Student: Which surface of the target does this binder cover?

Tutor: The target is an arylesterase from Cellvibrionales, and the binder, a 66-residue miniprotein, lies across a leucine-bearing helix and the glycine-rich loop leading into it. All structures and outcomes here are computed predictions, not measurements.

Student: The target's sequence is: MRSFFKGLCCLFILLGANTYGSTLLVLGDSLSAGYGIDPAKGWVNLLRTDLSPDHKIINGSISGDTTGGGLARLPLLLNKFEPDFVILELGGNDGLRGQPLRLMKQNLSRMVDLCLDANAVPILFGMRIPPNYGRRYTDAFAKVYVQLSMEKRITLIPFQLEELAITEGMIQQDGLHPTEKAQPIIKDVVKVNISPLLYEKQVSDRLNS

The starting binder's sequence is: EEEKMTEEEVIALFKKYLPDPTDKEIALAKEAFRTAKENGLSNEQLRALAYVTAEGDVDEIKKEFI

Co-folded model of the target and the binder:
Amino acid sequence: MRSFFKGLCCLFILLGANTYGSTLLVLGDSLSAGYGIDPAKGWVNLLRTDLSPDHKIINGSISGDTTGGGLARLPLLLNKFEPDFVILELGGNDGLRGQPLRLMKQNLSRMVDLCLDANAVPILFGMRIPPNYGRRYTDAFAKVYVQLSMEKRITLIPFQLEELAITEGMIQQDGLHPTEKAQPIIKDVVKVNISPLLYEKQVSDRLNS
Amino acid sequence: EEEKMTEEEVIALFKKYLPDPTDKEIALAKEAFRTAKENGLSNEQLRALAYVTAEGDVDEIKKEFI
């Protein structure tokens, strides 16, 4: 709706060597920033390598950030990088701090709307927190992502941190953050879920060129 | 244990990486910083906030920020 036709004039000026490639922004927290590991081995960098040179990945993630922090900085990143896709990997720290799930959902919803208003396709990264926070809260937490993806009709990447936690060597000693060994697994889950969108956009761009 | 960075120090880093920011860009950066402090982010995380908010790639900043 925000016009594909307005972008066409700008693309003409850019000399379109990568007209069929996409720019992806990852707006995340510790999981995407590579907390406690070599950042070069983080899943975002592994994905960048897999998708290079056709697609560009921008890692706008900050360890420890919340949905409120992500919402506050997203407008600058959208304006600066004009991404085609935004992976929203936030909410884990909101949940670990026991913040109201209604506020977390509201912040994520606003970020989705900001992406859509900027002609970027939002992709929601599903989150879950450890079961020691109480099953009622942790189930409600995870349901926020499913509900929002259905309400906004956006792609949900189903990430299941609990399954990594029961697998030897996949969670750091803090009981929360994935190890280097887990990073290829996380990257593969993301890649599988976003690849249809990347392909669909490439086909669409080729047909409209 | 490091002293906690002030808002002035983080905004100075933001301006270092984004020359001539508008008043609105500064206001948005201040709000992002305020939210980060409320969440107890470390000085390393606050420096990353200044860089990522201005430049947008945490993977490119790790050597230059230390």
């Amino acid at each position: 709706m925000r016009s594909f036709f307005k972008g066409l004039c700008c693309l003409f000026i850019l000399l379109g060597a990568n007209t069929y490639g996409s720019t992806l922004l990852v707006l995340g927290d510790s999981l995407s920033a590579g907390y406690g590991i070599d950042p070069a081995k983080g899943w975002v960098n592994l994905l960048r390598t897999d998708l290079s040179p056709d697609h560009k990945i921008i890692n706008g993630s900050i360890s420890g950030d919340t949905t409120g922090g992500g919402l506050a900085r997203l407008p600058l990143l959208l304006n600066k990088f004009e991404p085609d896709f935004v992976i929203l990997e936030l909410g884990g720290n909101d949940g670990l701090r026991g913040q109201p799930l209604r506020l977390m959902k509201q912040n994520l919803s606003r970020m989705v709307d900001l992406c859509l208003d900027a002609n970027a396709v939002p992709i929601l990264f599903g989150m879950r927190i450890p079961p020691n926070y109480g099953r009622r809260y942790t189930d409600a937490f995870a349901k926020v992502y499913v509900q929002l993806s259905m309400e906004k009709r956006i792609t949900l990447i189903p990430f299941q941190l609990e399954e990594l936690a029961i697998t030897e060597g996949m969670i750091q000693q803090d009981g929360l953050h994935p190890t280097e060994k887990a990073q290829p697994i996380i990257k593969d889950v993301v890649k599988v879920n976003i690849s249809p969108l990347l392909y669909e956009k490439q086909v669409s761009d080729r047909l409209n060129s | 244990e490091e002293e906690k960075m002030t808002e002035e120090e983080v905004i100075a880093l933001f301006k270092k990486y984004l020359p001539d920011p508008t008043d609105k860009e500064i206001a948005l950066a201040k709000e992002a910083f305020r939210t980060a402090k409320e969440n107890g982010l470390s000085n390393e995380q606050l420096r990353a906030l200044a860089y990522v908010t201005a430049e947008g790639d945490v993977d490119e900043i790790k050597k230059e920020f230390i």

Where do they meet?

Tutor: Binder Phe14, Glu25, Leu28 and Thr53 gather around Leu76 on the target's helix. Binder Leu49 and Val52 rest against Ile62 in the target's loop, and binder Val58 pairs its backbone with that of target Asn59.

Student: In the first round, do the binder replacements A32R and V52L weaken or strengthen its grip?

Tutor: They are predicted to weaken it greatly. Ala32, in the binder's second helix, lies against target Arg73, and Val52, in the third, against target Gly60 and Ile62. The variant has no reliable placement. Charge repulsion or crowding could be responsible, but the two replacements cannot be separated. The starting design remains our baseline.

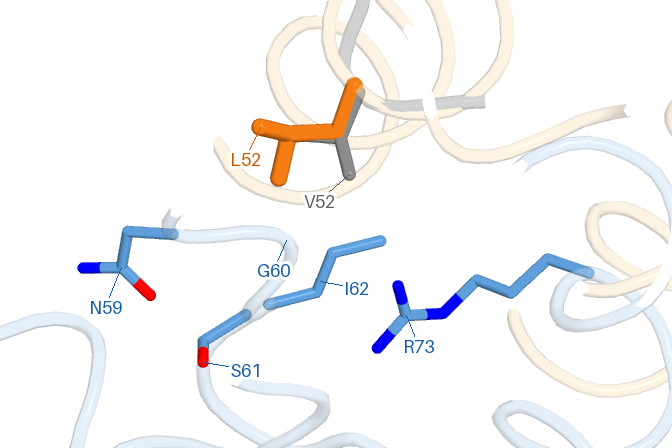
V52L laid onto the earlier pose near target Gly60, Ile62 and Arg73, with the old side chain gray, the new one orange and target residues blue. Each close-up shows one of several predicted models, with close polar atoms joined by dashes; the text counts only contacts that most of the models share.

Student: Would A29I with V52I be a step backward?

Tutor: No, a large predicted step forward, and both enter the baseline. In the binder's second helix, Ile29 reaches target Leu76, where alanine has no lasting contact. Binder Ile52 keeps valine's partners, target Gly60 and Ile62. Together they plausibly bury more hydrophobic surface.

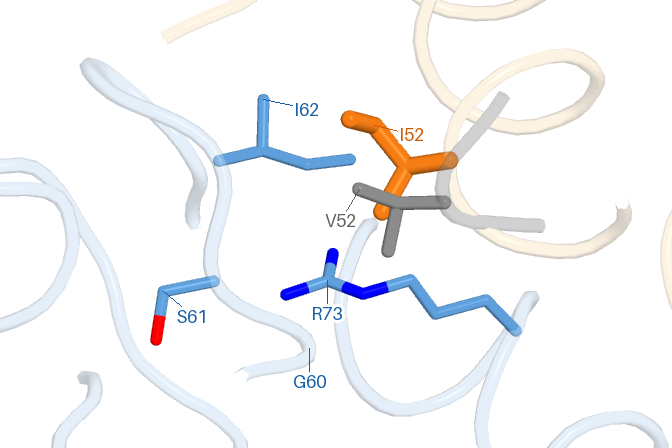
V52I beside target Gly60, Ser61, Ile62 and Arg73.

Student: With N39E and V58L, is binding tightened or loosened?

Tutor: Much loosened, by the look of the prediction. Binder Asn39, in the second helix, touches target Gly68 and hydrogen-bonds to target Asn107, while the binder's loop residue Val58 sits against target Asn59. The variant finds no convincing pose, so its contacts offer no explanation.

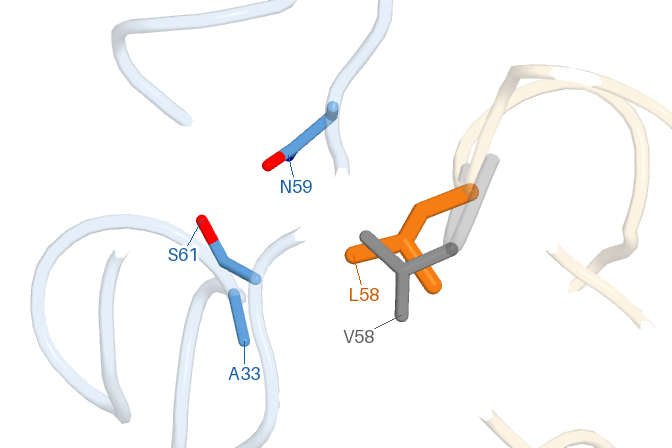
V58L beside target Ala33, Asn59 and Ser61.

Student: Is it true, as my colleague thinks, that the I52V and E55F variant binds more poorly than the baseline?

Tutor: No, predicted binding is comparable, and the baseline stays. Binder Val52 still meets target Gly60 and Ile62. In the binder's loop, Glu55 only grazes target Lys80 and Phe55 only grazes target Phe81, so the ring seems to find little to hold.

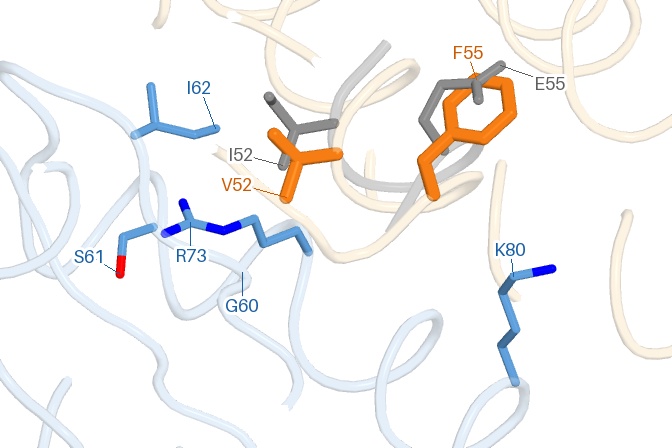
I52V and E55F with target Gly60, Ile62 and Lys80.

Student: Do T35V, Q45R and E55G weaken or strengthen the grip?

Tutor: They strengthen it in the model, and all three are carried forward. Val35, in the binder's second helix, keeps threonine's contacts with target Leu71 and Ala72, nonpolar neighbours that may prefer a methyl to a hydroxyl. In the third helix, Gln45 merely brushes target Arg97, whereas Arg45 hydrogen-bonds to the backbone of target Ser63. Binder position 55 still just skims target Lys80. No single replacement can take the credit.

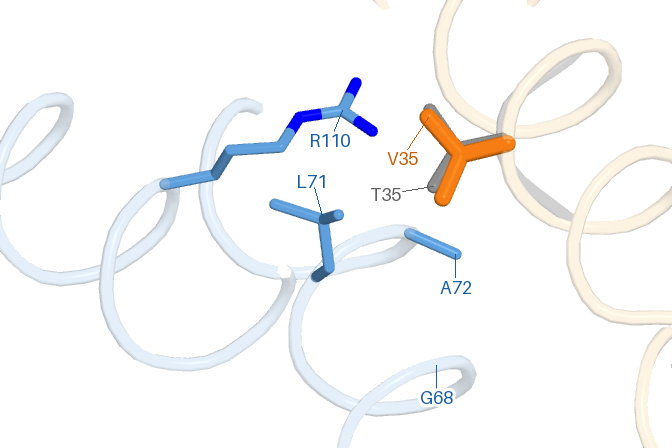
T35V among target Gly68, Leu71, Ala72 and Arg110.

Student: Would L18D, N39E and K62M set the binder back?

Tutor: Yes, predicted binding worsens. Two previously unengaged binder loop positions find partners: Asp18 forms a salt bridge with target Lys80, and Met62 touches target Pro39. Binder Glu39 trades target Gly68 and Asn107 for hydrogen bonds to Thr66, Gly69 and Arg97, but sits near the target's negatively charged Asp65. The binder shifts, pulling its Phe14 off target Leu76 and its Lys24 off target Asn79, which may outweigh the gains.

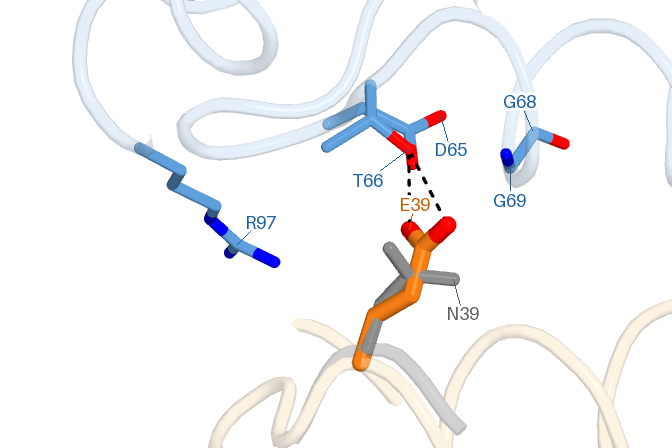
N39E near target Asp65, Thr66 and Arg97, with the old binder laid onto the new pose.

Student: On the present baseline, do N39E and V58L tighten or loosen binding?

Tutor: They loosen it sharply, according to the prediction. Binder Asn39 starts out against target Gly68 and Asn107, and binder Val58 against target Asn59. Again the variant has no dependable pose, so the intervening gains do not rescue this pair.

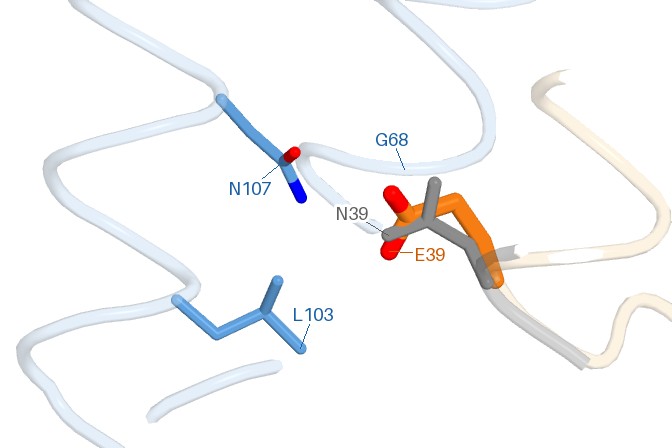
N39E laid onto the earlier pose near target Gly68, Leu103 and Asn107.

Student: My colleague expects L41Q, R45K and I52V to bind more poorly. Is that so?

Tutor: Yes, far more poorly in the model. The binder's loop residue Leu41 rests on target Gly69, whereas Gln41 hydrogen-bonds to the backbone of target Ser63. Binder Lys45 loses arginine's bond to that backbone and leans on target Tyr35 and Ser63. Binder Val52 keeps target Ile62 and adds Gly60, but the pose moves, and binder Phe14 and Lys24 lose their holds. Since valine is tolerated in the E55F round, suspicion falls more on the other replacements.

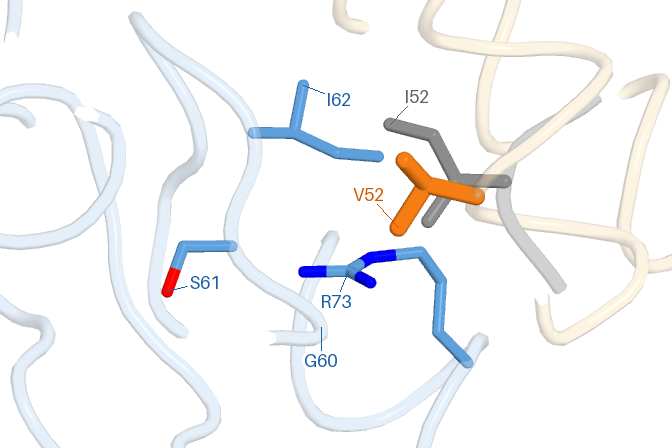
I52V beside target Gly60, Ser61, Ile62 and Arg73.

Student: Is the grip weaker or stronger with N39E and T53L?

Tutor: It is computed to be much weaker. Binder Glu39 leaves target Asn107 for Thr66 and Arg97, again near Asp65. In the binder's third helix, Thr53 fits against target Arg73, Leu76 and Leu77, while Leu53 loses Leu77 despite being larger. The pose shifts, perhaps through both repulsion and crowding.

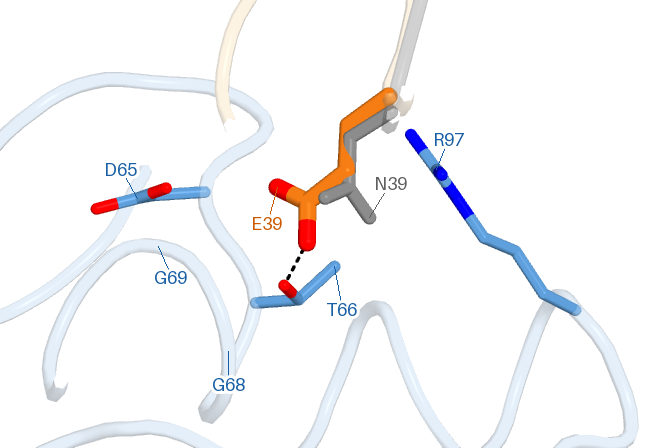
N39E beside target Asp65, Thr66 and Arg97, with the old binder overlaid on the new pose.

Student: Would I29V and E38G be a step backward?

Tutor: No, a predicted step forward, and both join the baseline. Binder Val29 still reaches target Leu76. Gly38, in the second helix, gives up glutamate's salt bridge to target Arg110. Elsewhere, binder Ala48 gains target Ile62, binder Ile52 takes over target Leu77 from Thr53, and binder Arg45 nears the like charge of target Arg97. The packing may settle better, but these mixed changes do not clearly explain the gain.

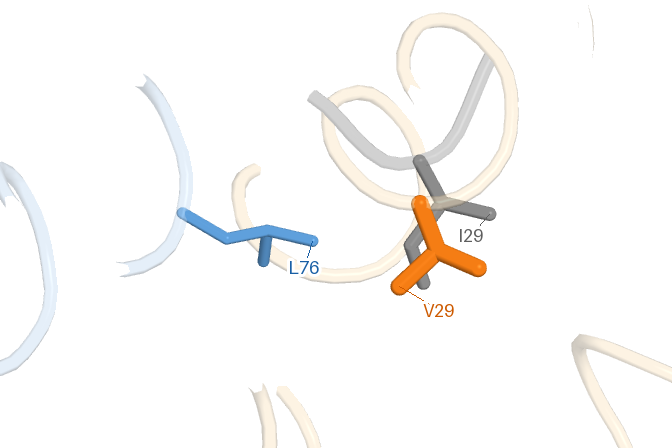
I29V beside target Leu76.

Student: With T53L and D59F, is binding tightened or loosened?

Tutor: Loosened considerably, the model suggests. Binder Leu53 retains target Arg73 and Leu76. In the binder's loop, Asp59 touches target Pro39, whereas Phe59 lies against target Val44, Asn45 and Asn59. The binder moves, and its Lys24 and Leu28 leave target Asn79, so the ring's new contacts apparently fail to compensate.

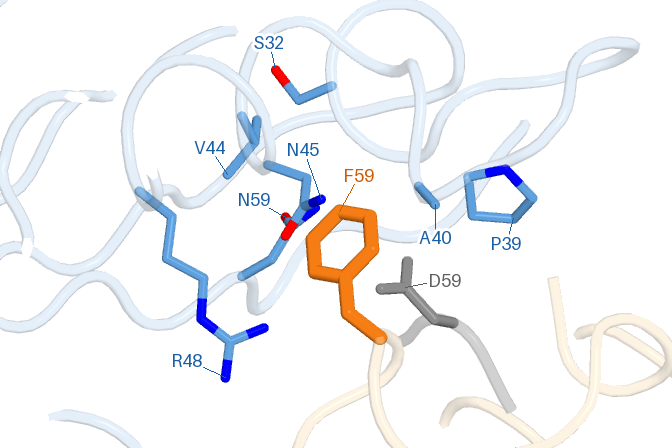
D59F among target Pro39, Val44, Asn45, Arg48 and Asn59.

Student: Does combining N39E, T53L and V58L give poorer binding, as my colleague suspects?

Tutor: Yes, far poorer binding is predicted. Binder Leu53 keeps its partners, and binder Leu58 keeps target Ala33 and Asn59, adding Ser61 and a backbone bond to Asn59. But binder Glu39 moves from target Gly68 to the vicinity of Asp65, and the shifted pose again sacrifices contacts with target Asn79.

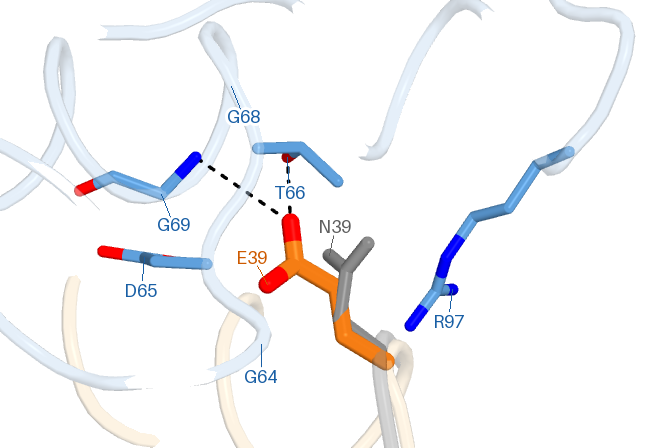
N39E near target Asp65, Thr66, Gly69 and Arg97, with the old binder laid onto the new pose.

Student: Do E31K, T53L and V58L weaken or strengthen the grip?

Tutor: They are expected to weaken it severely. Glu31, in the binder's second helix, has no steady partner, whereas binder Thr53 meets target Arg73 and Leu76, and binder Val58 meets target Ala33 and Asn59. No trustworthy pose emerges, so a poor fit of the leucines is only a guess.

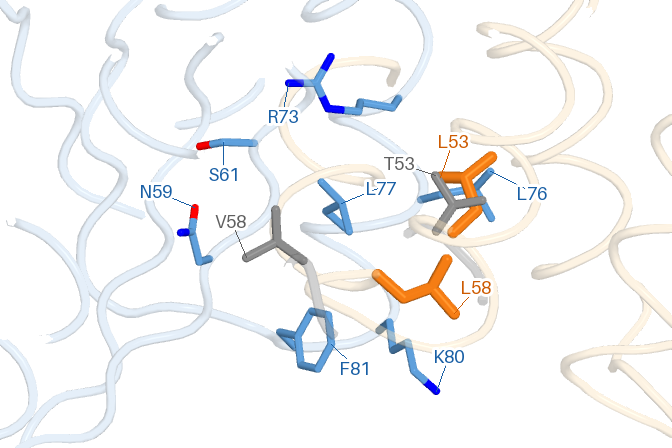
T53L and V58L laid onto the earlier pose near target Asn59, Arg73 and Leu76.

Student: Would E31K with N39E set the binder back?

Tutor: Yes, modelled binding worsens greatly. Binder Lys31 only brushes target Ala72. Binder Glu39 exchanges target Gly68 for Thr66 and Arg97, close to Asp65, and the pose shifts, detaching binder Phe14 and Lys24. The recurring pattern suggests that an acid is unwelcome here, though N39E has not appeared alone.

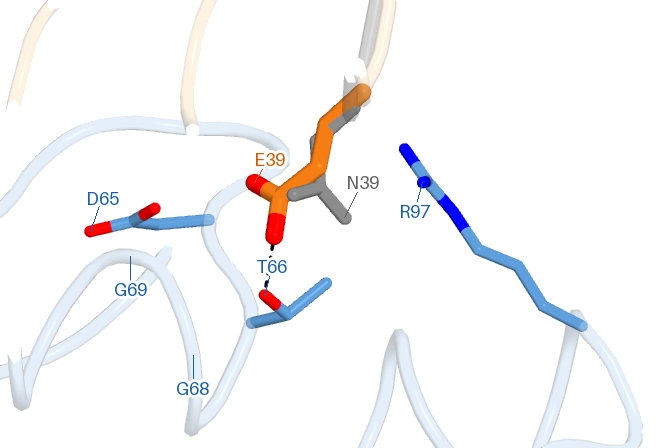
N39E by target Asp65, Thr66 and Arg97, with the old binder superimposed on the new pose.

Student: With E31K, V58L and K62M, is binding tighter or looser?

Tutor: Far looser, going by the prediction. Of these binder residues, only Val58 steadily engages the target in the baseline, at Ala33 and Asn59. That makes V58L a suspect, but without a credible pose the cause stays open.

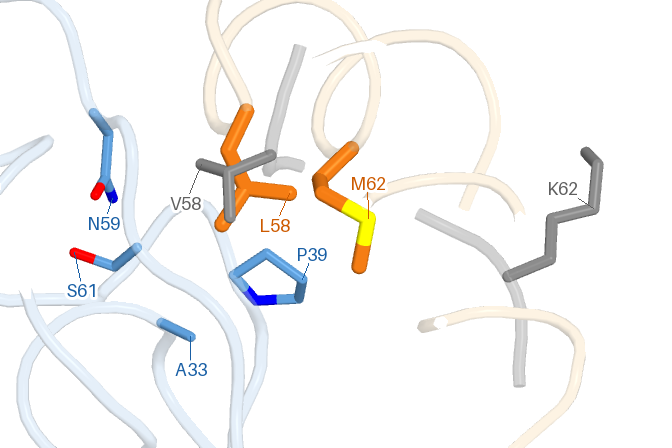
V58L and K62M with target Ala33, Pro39, Asn59 and Ser61.

Student: My colleague thinks the I52W and T53F variant binds more poorly than the baseline. Does it?

Tutor: Yes, by a wide predicted margin. Binder Ile52 and Thr53 sit between the target's loop, at Gly60 and Ile62, and its helix, at Arg73, Leu76 and Leu77. The variant cannot be placed with confidence, probably because two aromatic side chains overfill that space.

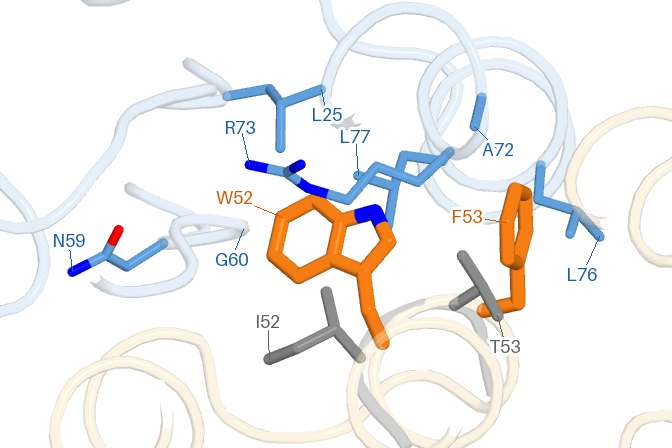
I52W and T53F laid onto the earlier pose near target Gly60, Arg73, Leu76 and Leu77.

Student: Do L41Y and V58N weaken or strengthen the grip?

Tutor: They weaken it greatly in the model. Binder Tyr41 swaps leucine's contact with target Gly69 for a hydrogen bond to Asp65. Binder Asn58 stays against target Ala33 and Asn59 and bonds to their backbones. However, binder Lys24 loses target Asn79, and binder Val35 loses target Leu71. The new polar bonds may not repay the cost of shedding water.

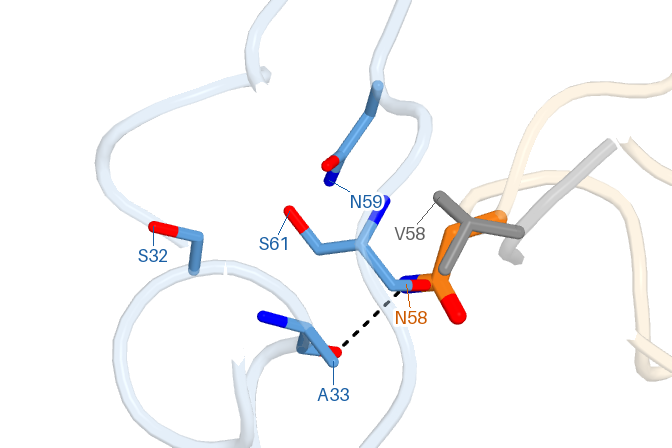
V58N beside target Ser32, Ala33, Asn59 and Ser61.

Student: Would V29A, N39E and D59F be a step backward?

Tutor: Yes, a large one in predicted binding. Binder Ala29 scarcely reaches target Leu76, which valine covers. Binder Glu39 again leaves target Gly68 and approaches Asp65, while binder Phe59 trades target Pro39 for Val44, Asn45, Arg48 and Asn59. The pose shifts, losing contacts with target Asn79, and any of the three could contribute.

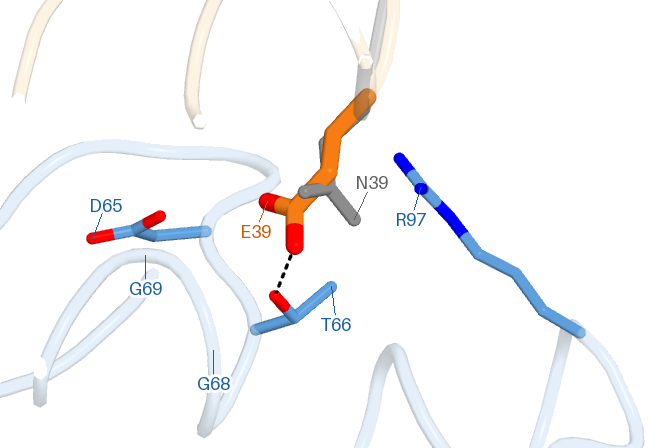
N39E near target Asp65, Thr66 and Arg97, with the old binder placed on the new pose.

Student: Which design comes out best overall?

Tutor: The one carrying A29V, T35V, E38G, Q45R, V52I and E55G relative to the start. It has a confidently modelled interface and is predicted to bind far better than the starting design.

Its sequence is: EEEKMTEEEVIALFKKYLPDPTDKEIALVKEAFRVAKGNGLSNERLRALAYITAGGDVDEIKKEFI

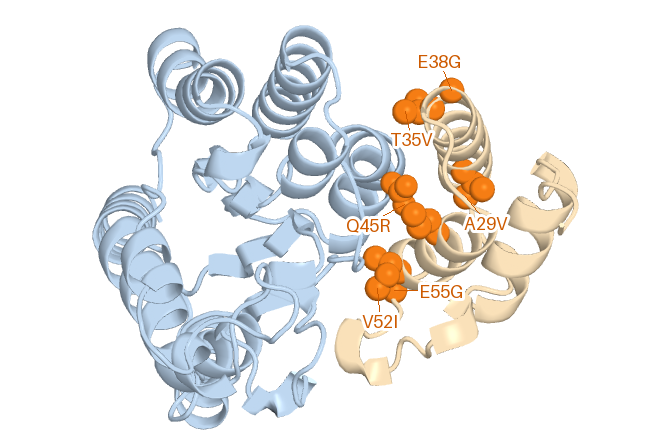
The whole final complex, with the target pale blue, the binder pale orange and side chains that differ from the start as orange spheres.

Student: What does this target want from a binder?

Tutor: The predictions favor close, mostly nonpolar packing. Binder Phe14, Leu28, Val29 and Thr53 surround target Leu76, with valine or isoleucine suiting position 29. Binder Ala48 and Ile52 cover target Ile62, while binder Val35 and Leu49 follow the target helix from Leu71 to Arg73. In the binder's loops, Leu41 rests on target Gly69, and Val58 on target Ala33 and Asn59.

At the polar edges, they favor binder Lys24 bonding to target Asn79, a neutral Asn39 beside target Gly68, and a positive Arg45, which ends up pairing with target Asp65 and bonding to Thr66.

They disfavor designs with glutamate at binder position 39, leucine at 53, aromatic rings at both 52 and 53, glutamine or tyrosine at 41, leucine or asparagine at 58, or phenylalanine at 59. Each comes with other replacements, so individual blame is an inference. Overall, the predictions favor modest changes that preserve the pose over new contacts that displace it.